User: Here is an antibody Fv designed against archaeal elongation factor 1-beta.

Target: MELNLAVNMRIMPEGVETDLNEIKEKLNGIVEKYGKVNSADAKPIAFGLKALEVVVLLNDKKGGTDEIQAEISKIFGVGEVDVTGMTLI

Starting design: VH: QVQLVQSGAEVKKPGSSVKVSCKASGYFSNKLYLSWVRQAPGQGLEWIGGIIEKSGKANYNAKFQGRVTITVDKSTTTAYMELSSLRSEDTAVYFCARVFKMEDYGASVVWGQGTTVTVSS VL: DIQMTQSPSSLSASVGDRVTITCKASQSISNNLAWYQQKPGKAPKFLIYAASSRASGVPDRFSGSGSGTDFTLTISSLQPEDFATYFCQQFDSTPKTFGQGTKLEIK

This is the structural model for those sequences.
């Protein structure tokens, strides 16, 4: 199966005390059904709040973006998950 | 546009308390964290504390611990900062600053217009 | 507490000038740094986050750089509306602390 789609996601935690590493640890288990986690990096914003910026690699014909987004949203401490971009590679 | 509207200026005597309010105006859905910051006349900015809006859990600068209480009333979308045992050095402009999720781009920070608190001996 | 030291305290410059303001942390804060702009009698405005990322709506003449302890804010071509006081803020640890400010004045 060819991984030819890069999907950018931004994970906003519930608050400043959310442990982003615990969220990162759960990403592979969710994404592996559809593709691969390419990167996951925390980006500090303000007053201690950080977002987790994630790139996943998928197959554009098999999809999986909506399913991944929904499953990530169920992780304890996740406030919101946005798809911020998609690029064929 | 989202704005934060704060309560009006206050003149207080030493030893009293002040409670400043901060209400979001306009439509936004995801308020994440709110901080209170003050600025004494001709001085820089000093962080007082903040509150996680969803849980209501507050944290404070140790300098103010015991004198400050930060709360949120979710039903009115209003945050409060109460500072007790006021002294003349508490004279400052008090700002709220809210981190919220922008529908398009993730998070941004918006500041209230400030509330002048004057403590006169 | 992490002390944030800004340099210079004040600066005079002309429209069109390139300006650099520095901020030094007393210990490493990684990239947990924001820059704010404040005009007299107004609230601060969110300018730069993560040391180098522009906030929404901030002109591209503003740029930030640095990591660890040494940070800079650069304005590549000053405009009349850029005359203000600039603050850095660390949020790596509690209490969140600000630099003392750099006042940028018209020459």
């Amino acid at each position: 199966m060819e991984l030819n789609l890069a999907v950018n996601m931004r994970i906003m935690p519930e608050g400043v005390e959310t442990d982003l590493n615990e969220i990162k640890e759960k990403l592979n288990g969710i994404v592996e059904k559809y593709g691969k986690v390419n990167s996951a990096d925390a980006k500090p914003i303000a007053f201690g709040l950080k977002a987790l910026e994630v790139v996943v690699l998928l197959n554009d014909k098999k999809g999986g973006t909506d399913e991944i987004q929904a499953e990530i949203s169920k992780i304890f401490g996740v406030g919101e998950v946005d798809v911020t971009g998609m690029t064929l590679i | 546009q989202v704005q934060l509207v704060q309560s009006g200026a206050e003149v207080k005597k030493p030893g009293s308390s002040v409670k400043v309010s901060c209400k979001a105006s306009g439509y936004f859905s995801n308020k994440l964290y709110l901080s209170w910051v003050r600025q004494a006349p001709g001085q820089g900015l000093e962080w007082i504390g903040g509150i996680i809006e969803k849980s209501g859990k507050a944290n404070y600068n140790a300098k103010f611990q015991g004198r400050v209480t930060i709360t949120v009333d979710k039903s009115t979308t209003t945050a409060y900062m109460e500072l007790s045992s006021l002294r003349s050095e508490d004279t400052a402009v008090y700002f709220c600053a809210r981190v919220f999720k922008m529908e398009d781009y993730g998070a941004s920070v918006v500041w209230g217009q400030g509330t002048t608190v004057t403590v006169s001996s | 507490d992490i002390q944030m030291t800004q340099s210079p305290s004040s600066l005079s410059a002309s429209v069109g000038d390139r300006v650099t303001i520095t901020c030094k942390a007393s210990q490493s804060i990684s990239n947990n740094l924001a820059w704010y702009q404040q005009k007299p009698g107004k609230a601060p405005k969110f300018l730069i986050y993560a040391a180098s990322s522009r906030a929404s709506g901030v002109p591209d003449r503003f740029s930030g750089s640095g990591s660890g302890t040494d940070f800079t804010l650069t304005i590549s071509s000053l405009q009349p509306e850029d005359f203000a006081t600039y603050f850095c803020q660390q949020f790596d640890s509690t209490p969140k602390t600000f630099g003392q400010g750099t006042k940028l004045e018209i020459k």

How does it sit on the target?

Reply: The structures and outcomes I describe are all computed predictions, and none has been measured experimentally. H: and L: mark the antibody's heavy and light chains, target residues have no prefix, and numbering is sequential along each chain.

The interface centers on the target's Phe47, a loop residue that reaches between the antibody chains to meet side chains including H:Tyr33, H:Trp47, H:Ala97, L:Gln89 and L:Phe91. The light chain covers the preceding strand, Lys43 to Ala46. Heavy-chain lysines form salt bridges with Glu14 and Glu17 in another loop, and with Glu80 and Asp82 on a strand.

User: What does H:Y105A do?

Reply: It scores about the same as the starting design, which remains the current lead. H:Tyr105, in CDR-H3, hydrogen-bonds to Arg10 through its backbone, whereas alanine only grazes that residue. Neither the ring nor the bond seems essential.

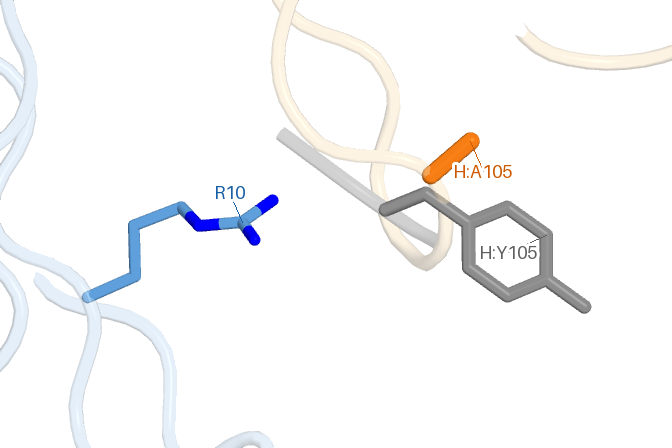
H:Y105A beside Arg10, with the old side chain gray, the new one orange and target residues blue. Only one of the repeated predictions is pictured each time, with dashes for its possible hydrogen bonds; only those that persist from model to model count as bonds in the text.

User: What about H:L32Y?

Reply: The modelled interface improves, and this variant becomes the current lead. Leucine at this CDR-H1 position rests against Leu49. Tyrosine keeps that contact and also reaches Met12, although H:Lys54 loses its packing against Glu14. The larger ring may help by covering more of this hydrophobic patch.

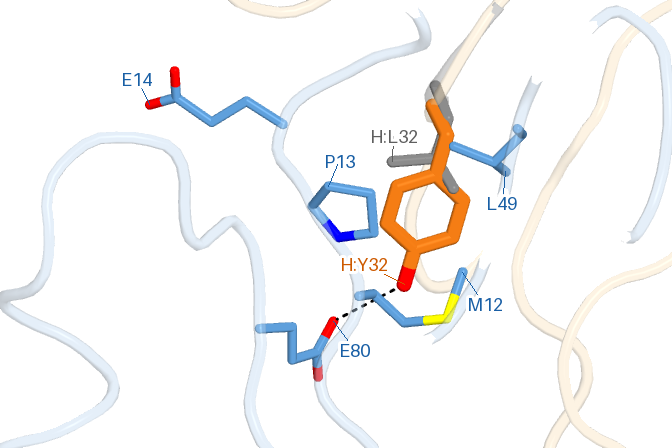
H:L32Y with Met12, Leu49 and Glu80.

User: How does L:K96V fare?

Reply: Predicted binding is stronger, so the mutation is carried forward. Both lysine and valine touch Phe47 from CDR-L3, but valine probably suits the aromatic ring better because it brings no charge to bury. Elsewhere, H:Asn30 gains contact with Glu80, H:Lys54 with Glu14 and H:Tyr105 with Thr84.

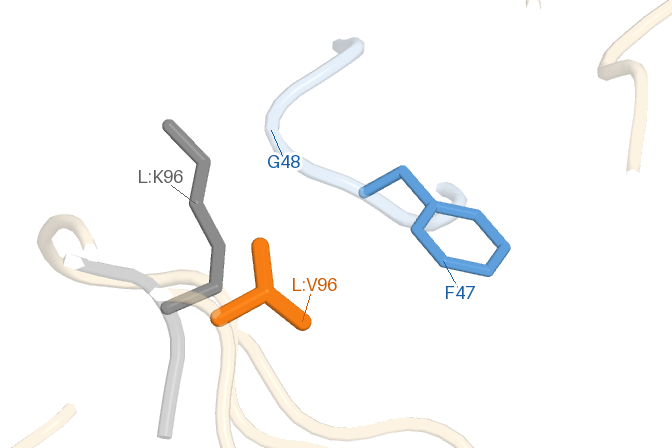
L:K96V beside Phe47 and Gly48.

User: And H:Y32M + H:A97Y?

Reply: The pair scores far below the current lead and is dropped. In the lead, H:Tyr32 touches Met12 and Leu49 and hydrogen-bonds to Glu80, while H:Ala97 in CDR-H3 lines the Phe47 pocket. The variant cannot be placed reliably on the target, so its contacts are unknown. A tyrosine might crowd that pocket, but neither mutation can be blamed alone.

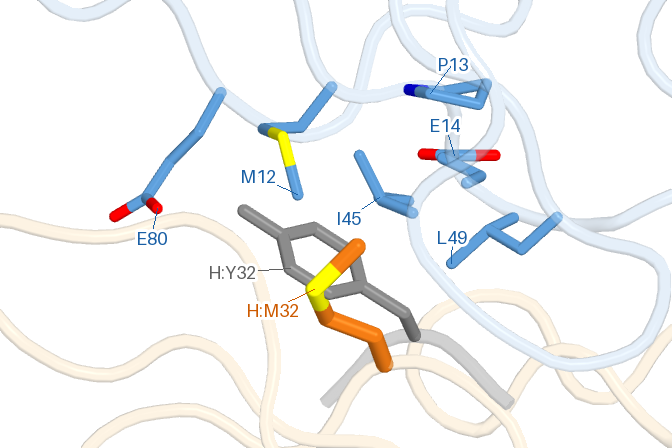
The H:Y32M site with Met12, Leu49 and Glu80.

User: What happens with H:A107P?

Reply: It scores above the current lead and takes its place. Alanine in this CDR-H3 position touches Ile45, while proline lies against both Ile45 and Arg10. H:Ile52 and H:Lys57 gain packing with Glu17, though H:Tyr105 gives up its Arg10 bond and its contacts with Asp82 and Thr84. Proline may fill the space better while stiffening the loop.

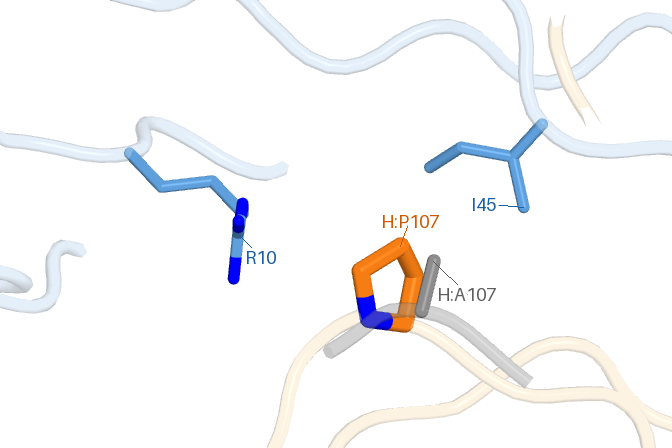
H:A107P with Arg10 and Ile45.

User: What does L:N32M change?

Reply: The modelled interface deteriorates, so asparagine stays. Both residues meet Pro44 from CDR-L1, and methionine also reaches Lys50. The contacts do not explain the decline, but they show that touching more of the target need not help.

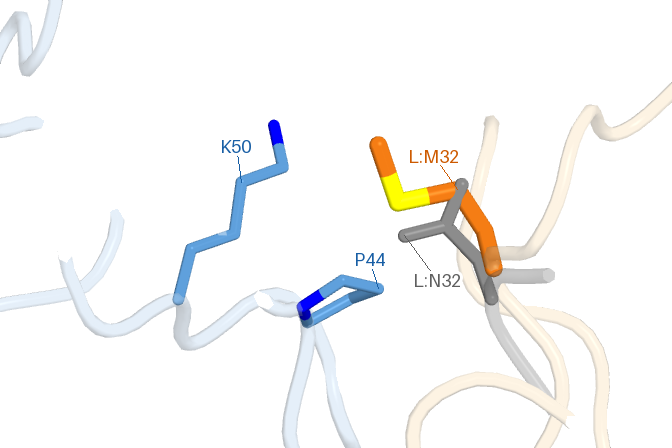
L:N32M near Pro44 and Lys50.

User: How about L:A34I + L:Y49F?

Reply: Predicted binding is much weaker, and neither mutation is kept. In the current lead, L:Ala34 of CDR-L1 just brushes Ile45, and the framework residue L:Tyr49 lies against Lys43 and Ile45. No dependable arrangement emerges for the variant. Isoleucine's bulk or the missing hydroxyl could be responsible, but their effects cannot be separated.

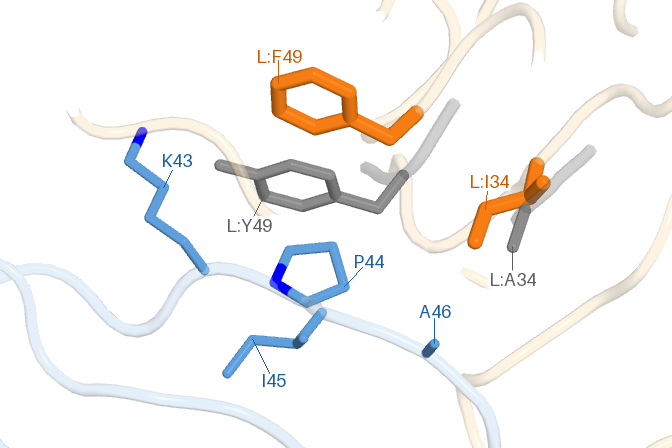
L:A34I + L:Y49F with Lys43, Pro44, Ile45 and Ala46.

User: What comes of H:I52T + H:K101Q?

Reply: Together they improve the modelled interface, and both join the current lead. In CDR-H2, threonine keeps isoleucine's contacts with Gly15 and Glu17 and adds a hydrogen bond to Glu17. H:Ser55 also bonds to that glutamate, while H:Lys57 loses its contact and salt bridge there.

In CDR-H3, glutamine trades lysine's salt bridges with Glu80 and Asp82 for a hydrogen bond to Arg10, and it touches Met12 and Asp82. Well-placed neutral groups may serve better than exposed charge pairs here, though the gain cannot be assigned to either mutation.

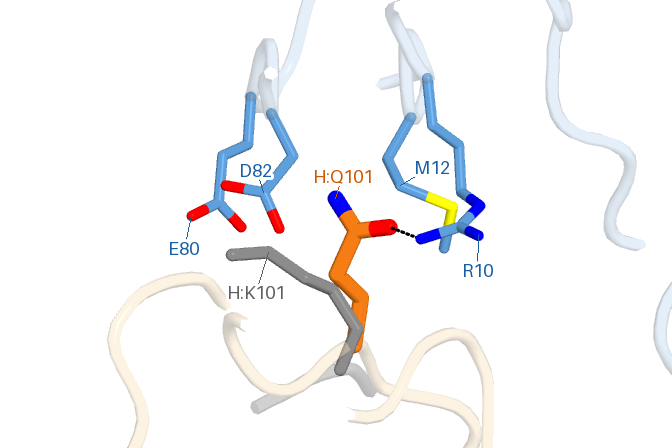
H:K101Q among Arg10, Met12, Glu80 and Asp82.

User: And L:Q89I?

Reply: This variant falls far below the current lead and is set aside. L:Gln89 in CDR-L3 touches Phe47 and hydrogen-bonds to its backbone. Isoleucine keeps the contact but cannot make the bond. H:Val99 also loses Ala46 and Phe47, and L:Phe46 loses Ala46, suggesting that the glutamine helps seat the whole loop.

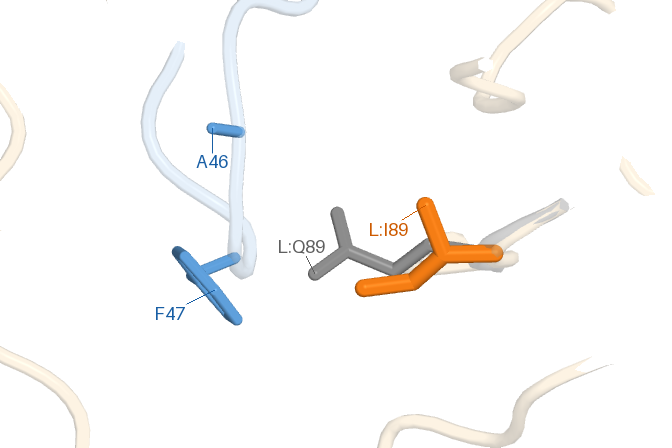
L:Q89I beside Ala46 and Phe47.

User: What is the result of H:Y33W + H:T52Y?

Reply: Predicted binding weakens, so the current lead stands. In CDR-H1, tryptophan still touches Val16 but replaces tyrosine's packing against Phe47 with a bond to that residue's backbone. H:Tyr52 contacts Glu14 and Gly15 and bonds to the Glu14 backbone, while the Glu17 bonds from H:Thr52 and H:Ser55 disappear. The new bonds apparently do not repay those losses.

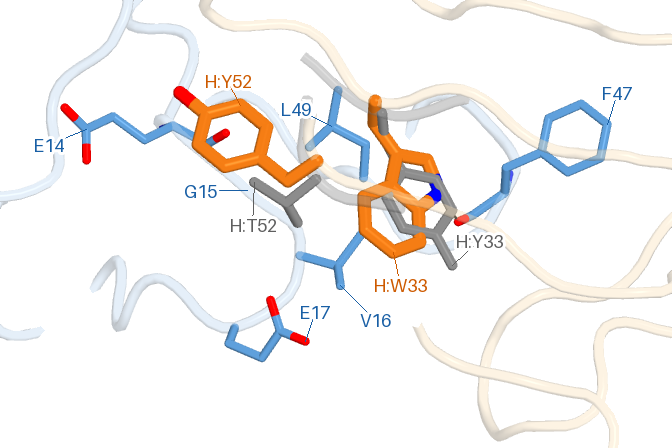
H:Y33W + H:T52Y with Glu14, Val16, Glu17 and Phe47.

User: How does H:Y32A compare?

Reply: Predicted binding is essentially unchanged, and the current lead keeps tyrosine. Alanine gives up Met12, Leu49 and the Glu80 bond, and only skims Glu14. H:Asn30 also loses Glu80, and L:Phe46 loses Ala46. New contacts may compensate: H:Lys31 with Gly79, H:Thr52 with Glu14 and H:Lys57 with Glu17. So although tyrosine scores above leucine in the starting design, its ring is dispensable in this setting.

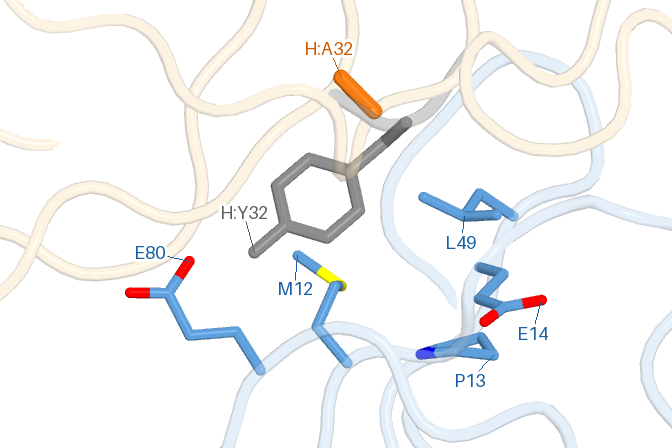
H:Y32A with Met12, Glu14, Leu49 and Glu80.

User: What about L:N31R?

Reply: It scores level with the current lead and is not adopted. Arginine touches Pro44 from CDR-L1 just as asparagine does, and its charge finds no new partner.

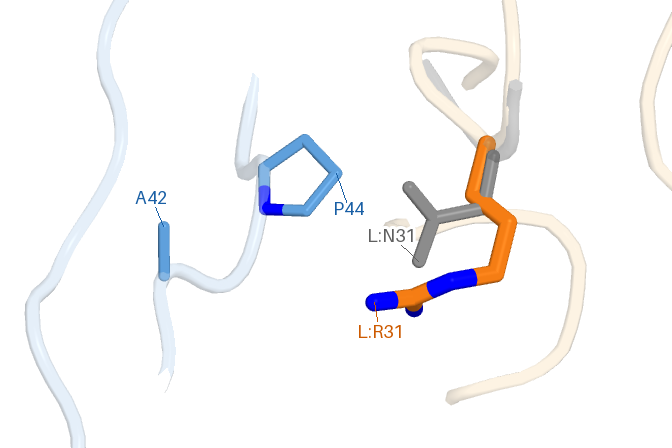
L:N31R near Ala42 and Pro44.

User: What does H:N30I do?

Reply: The modelled interface is about as good as before, and the current lead is retained. H:Asn30 in CDR-H1 touches and hydrogen-bonds to Glu80, whereas isoleucine makes no consistent target contact. That bond appears to contribute little.

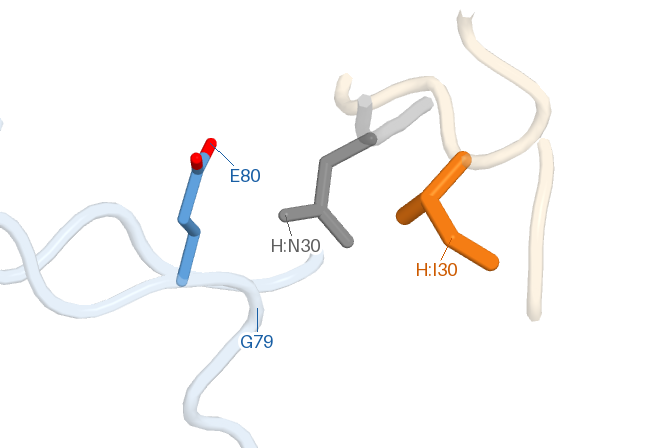
H:N30I near Gly79 and Glu80.

User: And L:F91Y?

Reply: The modelled interface deteriorates sharply, so phenylalanine stays. Either ring spans Pro44 through Gly48 from CDR-L3, and tyrosine adds a hydrogen bond to the Ile45 backbone. However, L:Gln89 loses its bond to the Phe47 backbone, and H:Val99 loses Ala46 and Phe47. Accommodating the hydroxyl may shift a snugly fitted loop.

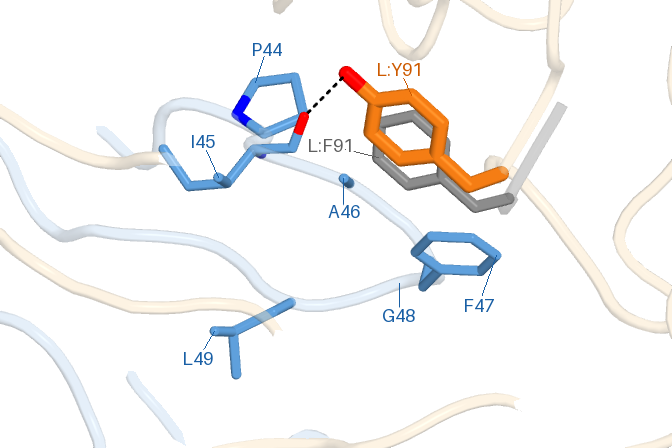
L:F91Y with the target segment from Pro44 to Leu49.

User: How does H:N30S fare?

Reply: There is no appreciable change in predicted binding, and asparagine remains. Serine preserves the Glu80 hydrogen bond without asparagine's packing, and L:Phe46 loses contact with Ala46. Taken with the isoleucine variant, this suggests a tolerant position.

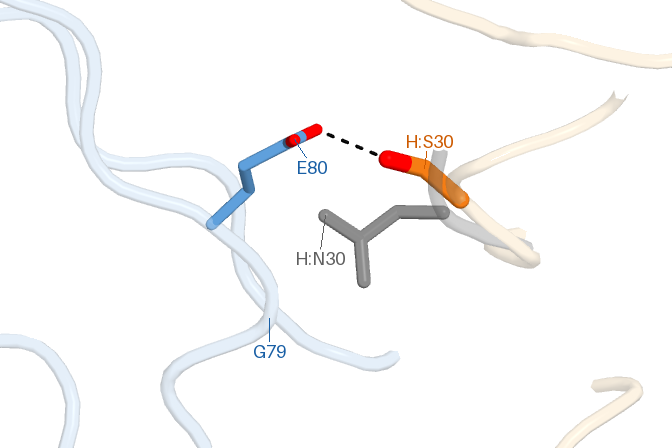
H:N30S near Gly79 and Glu80.

User: What happens with L:A50E?

Reply: It scores far below the current lead and is discarded. Alanine in CDR-L2 fits against Lys43 and Pro44. Glutamate touches only Lys43, forming no salt bridge despite the opposite charge. L:Asn31 loses Pro44, and both H:Gln101 and H:Pro107 lose Arg10. The larger, charged side chain probably nudges the target out of position.

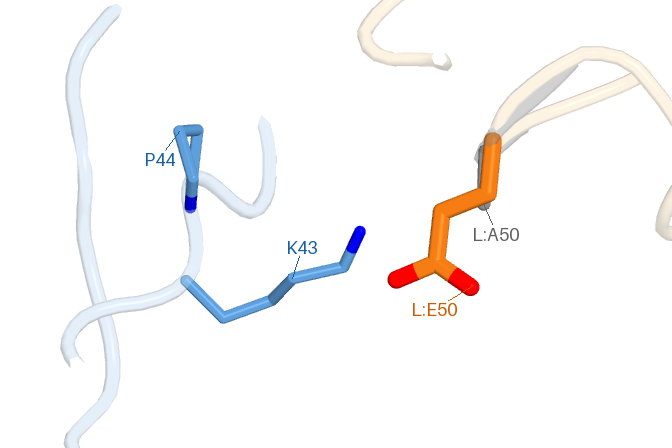
L:A50E beside Lys43 and Pro44, with the old binder overlaid on the new pose.

User: What about H:Y32T + L:F91Y?

Reply: Predicted binding is weaker than for the current lead, so neither is kept. Threonine only brushes Met12, Pro13, Glu14 and Leu49, and the Glu80 bonds from H:Tyr32 and H:Asn30 are gone. L:Tyr91 again covers Pro44 through Gly48 and bonds to the Ile45 backbone, while H:Thr52 gains Glu14 and H:Lys57 gains Glu17. The decline is milder than with L:F91Y alone, possibly because the L:Gln89 bond survives.

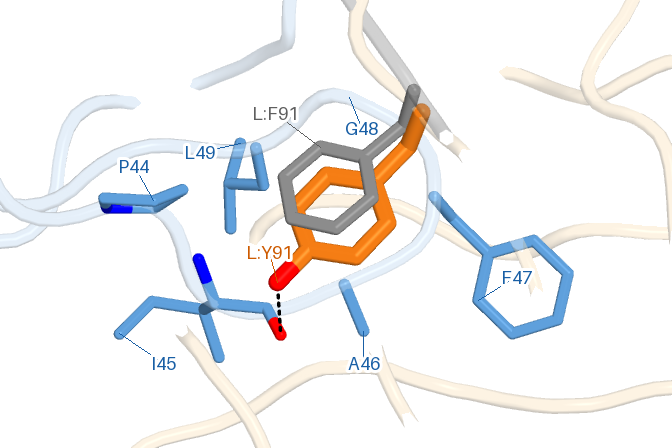
The L:F91Y site in this pair, with Pro44 through Leu49.

User: And H:Q101K + L:F91Y?

Reply: The modelled interface deteriorates greatly, leaving the current lead in place. Lysine restores the salt bridges with Glu80 and Asp82 at the expense of glutamine's Arg10 bond and Met12 contact. L:Tyr91 keeps the ring's contacts and bonds to the Ile45 backbone, and L:Gln89 again loses its bond to Phe47. Since L:F91Y alone also causes a large drop, this says little about the lysine.

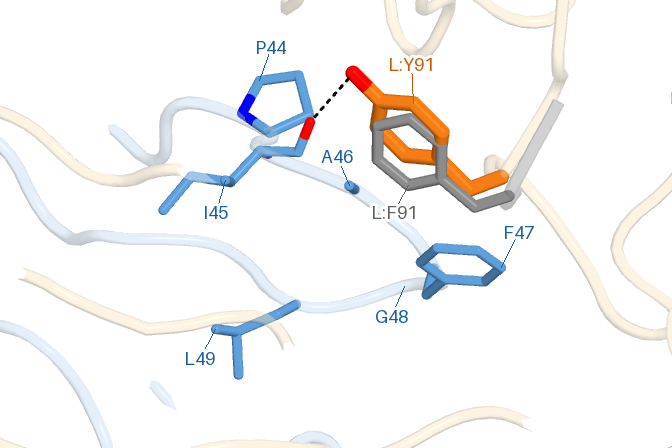
L:F91Y in this variant, beside Pro44 through Leu49.

User: Which design comes out best overall?

Reply: The one carrying H:L32Y + H:I52T + H:K101Q + H:A107P + L:K96V. It scores far above the starting design, and its interface is predicted with confidence.

Its sequence is: VH: QVQLVQSGAEVKKPGSSVKVSCKASGYFSNKYYLSWVRQAPGQGLEWIGGITEKSGKANYNAKFQGRVTITVDKSTTTAYMELSSLRSEDTAVYFCARVFQMEDYGPSVVWGQGTTVTVSS VL: DIQMTQSPSSLSASVGDRVTITCKASQSISNNLAWYQQKPGKAPKFLIYAASSRASGVPDRFSGSGSGTDFTLTISSLQPEDFATYFCQQFDSTPVTFGQGTKLEIK

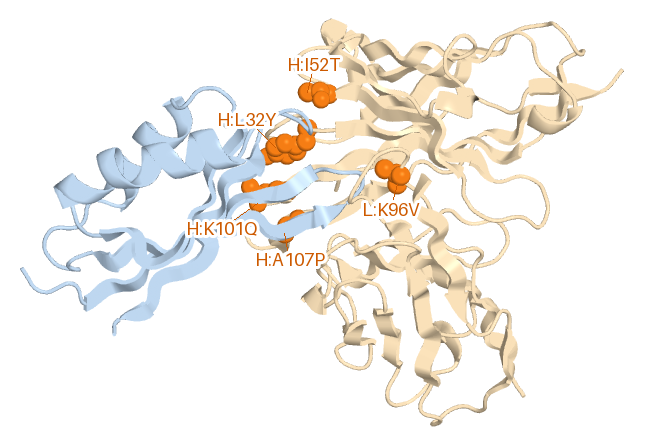
The whole final complex, with the target pale blue, the binder pale orange and side chains that differ from the start as orange spheres.

User: What does this target want from a binder?

Reply: The predictions favor a close-fitting, largely nonpolar pocket for Phe47, with valine at L:96, phenylalanine at L:91 and a glutamine at L:89 to hydrogen-bond to the target's backbone. Along the neighboring strand they favor compact residues: alanine at L:50, asparagine at L:32 and proline at H:107. Farther out, they prefer threonine at H:52 together with glutamine at H:101, neutral partners for Glu17 and Arg10. At H:32, tyrosine is favored over leucine, though alanine does about as well in the best design. H:30, H:105 and L:31 tolerate the replacements tried.

They argue against a hydroxyl on the L:91 ring, isoleucine at L:89, glutamate at L:50 and methionine at L:32. Extra bulk at H:97, L:34, H:33 or H:52 also looks risky, though that evidence comes only from paired mutations. Above all, they favor keeping the Phe47 loop seated over adding a contact that disturbs it.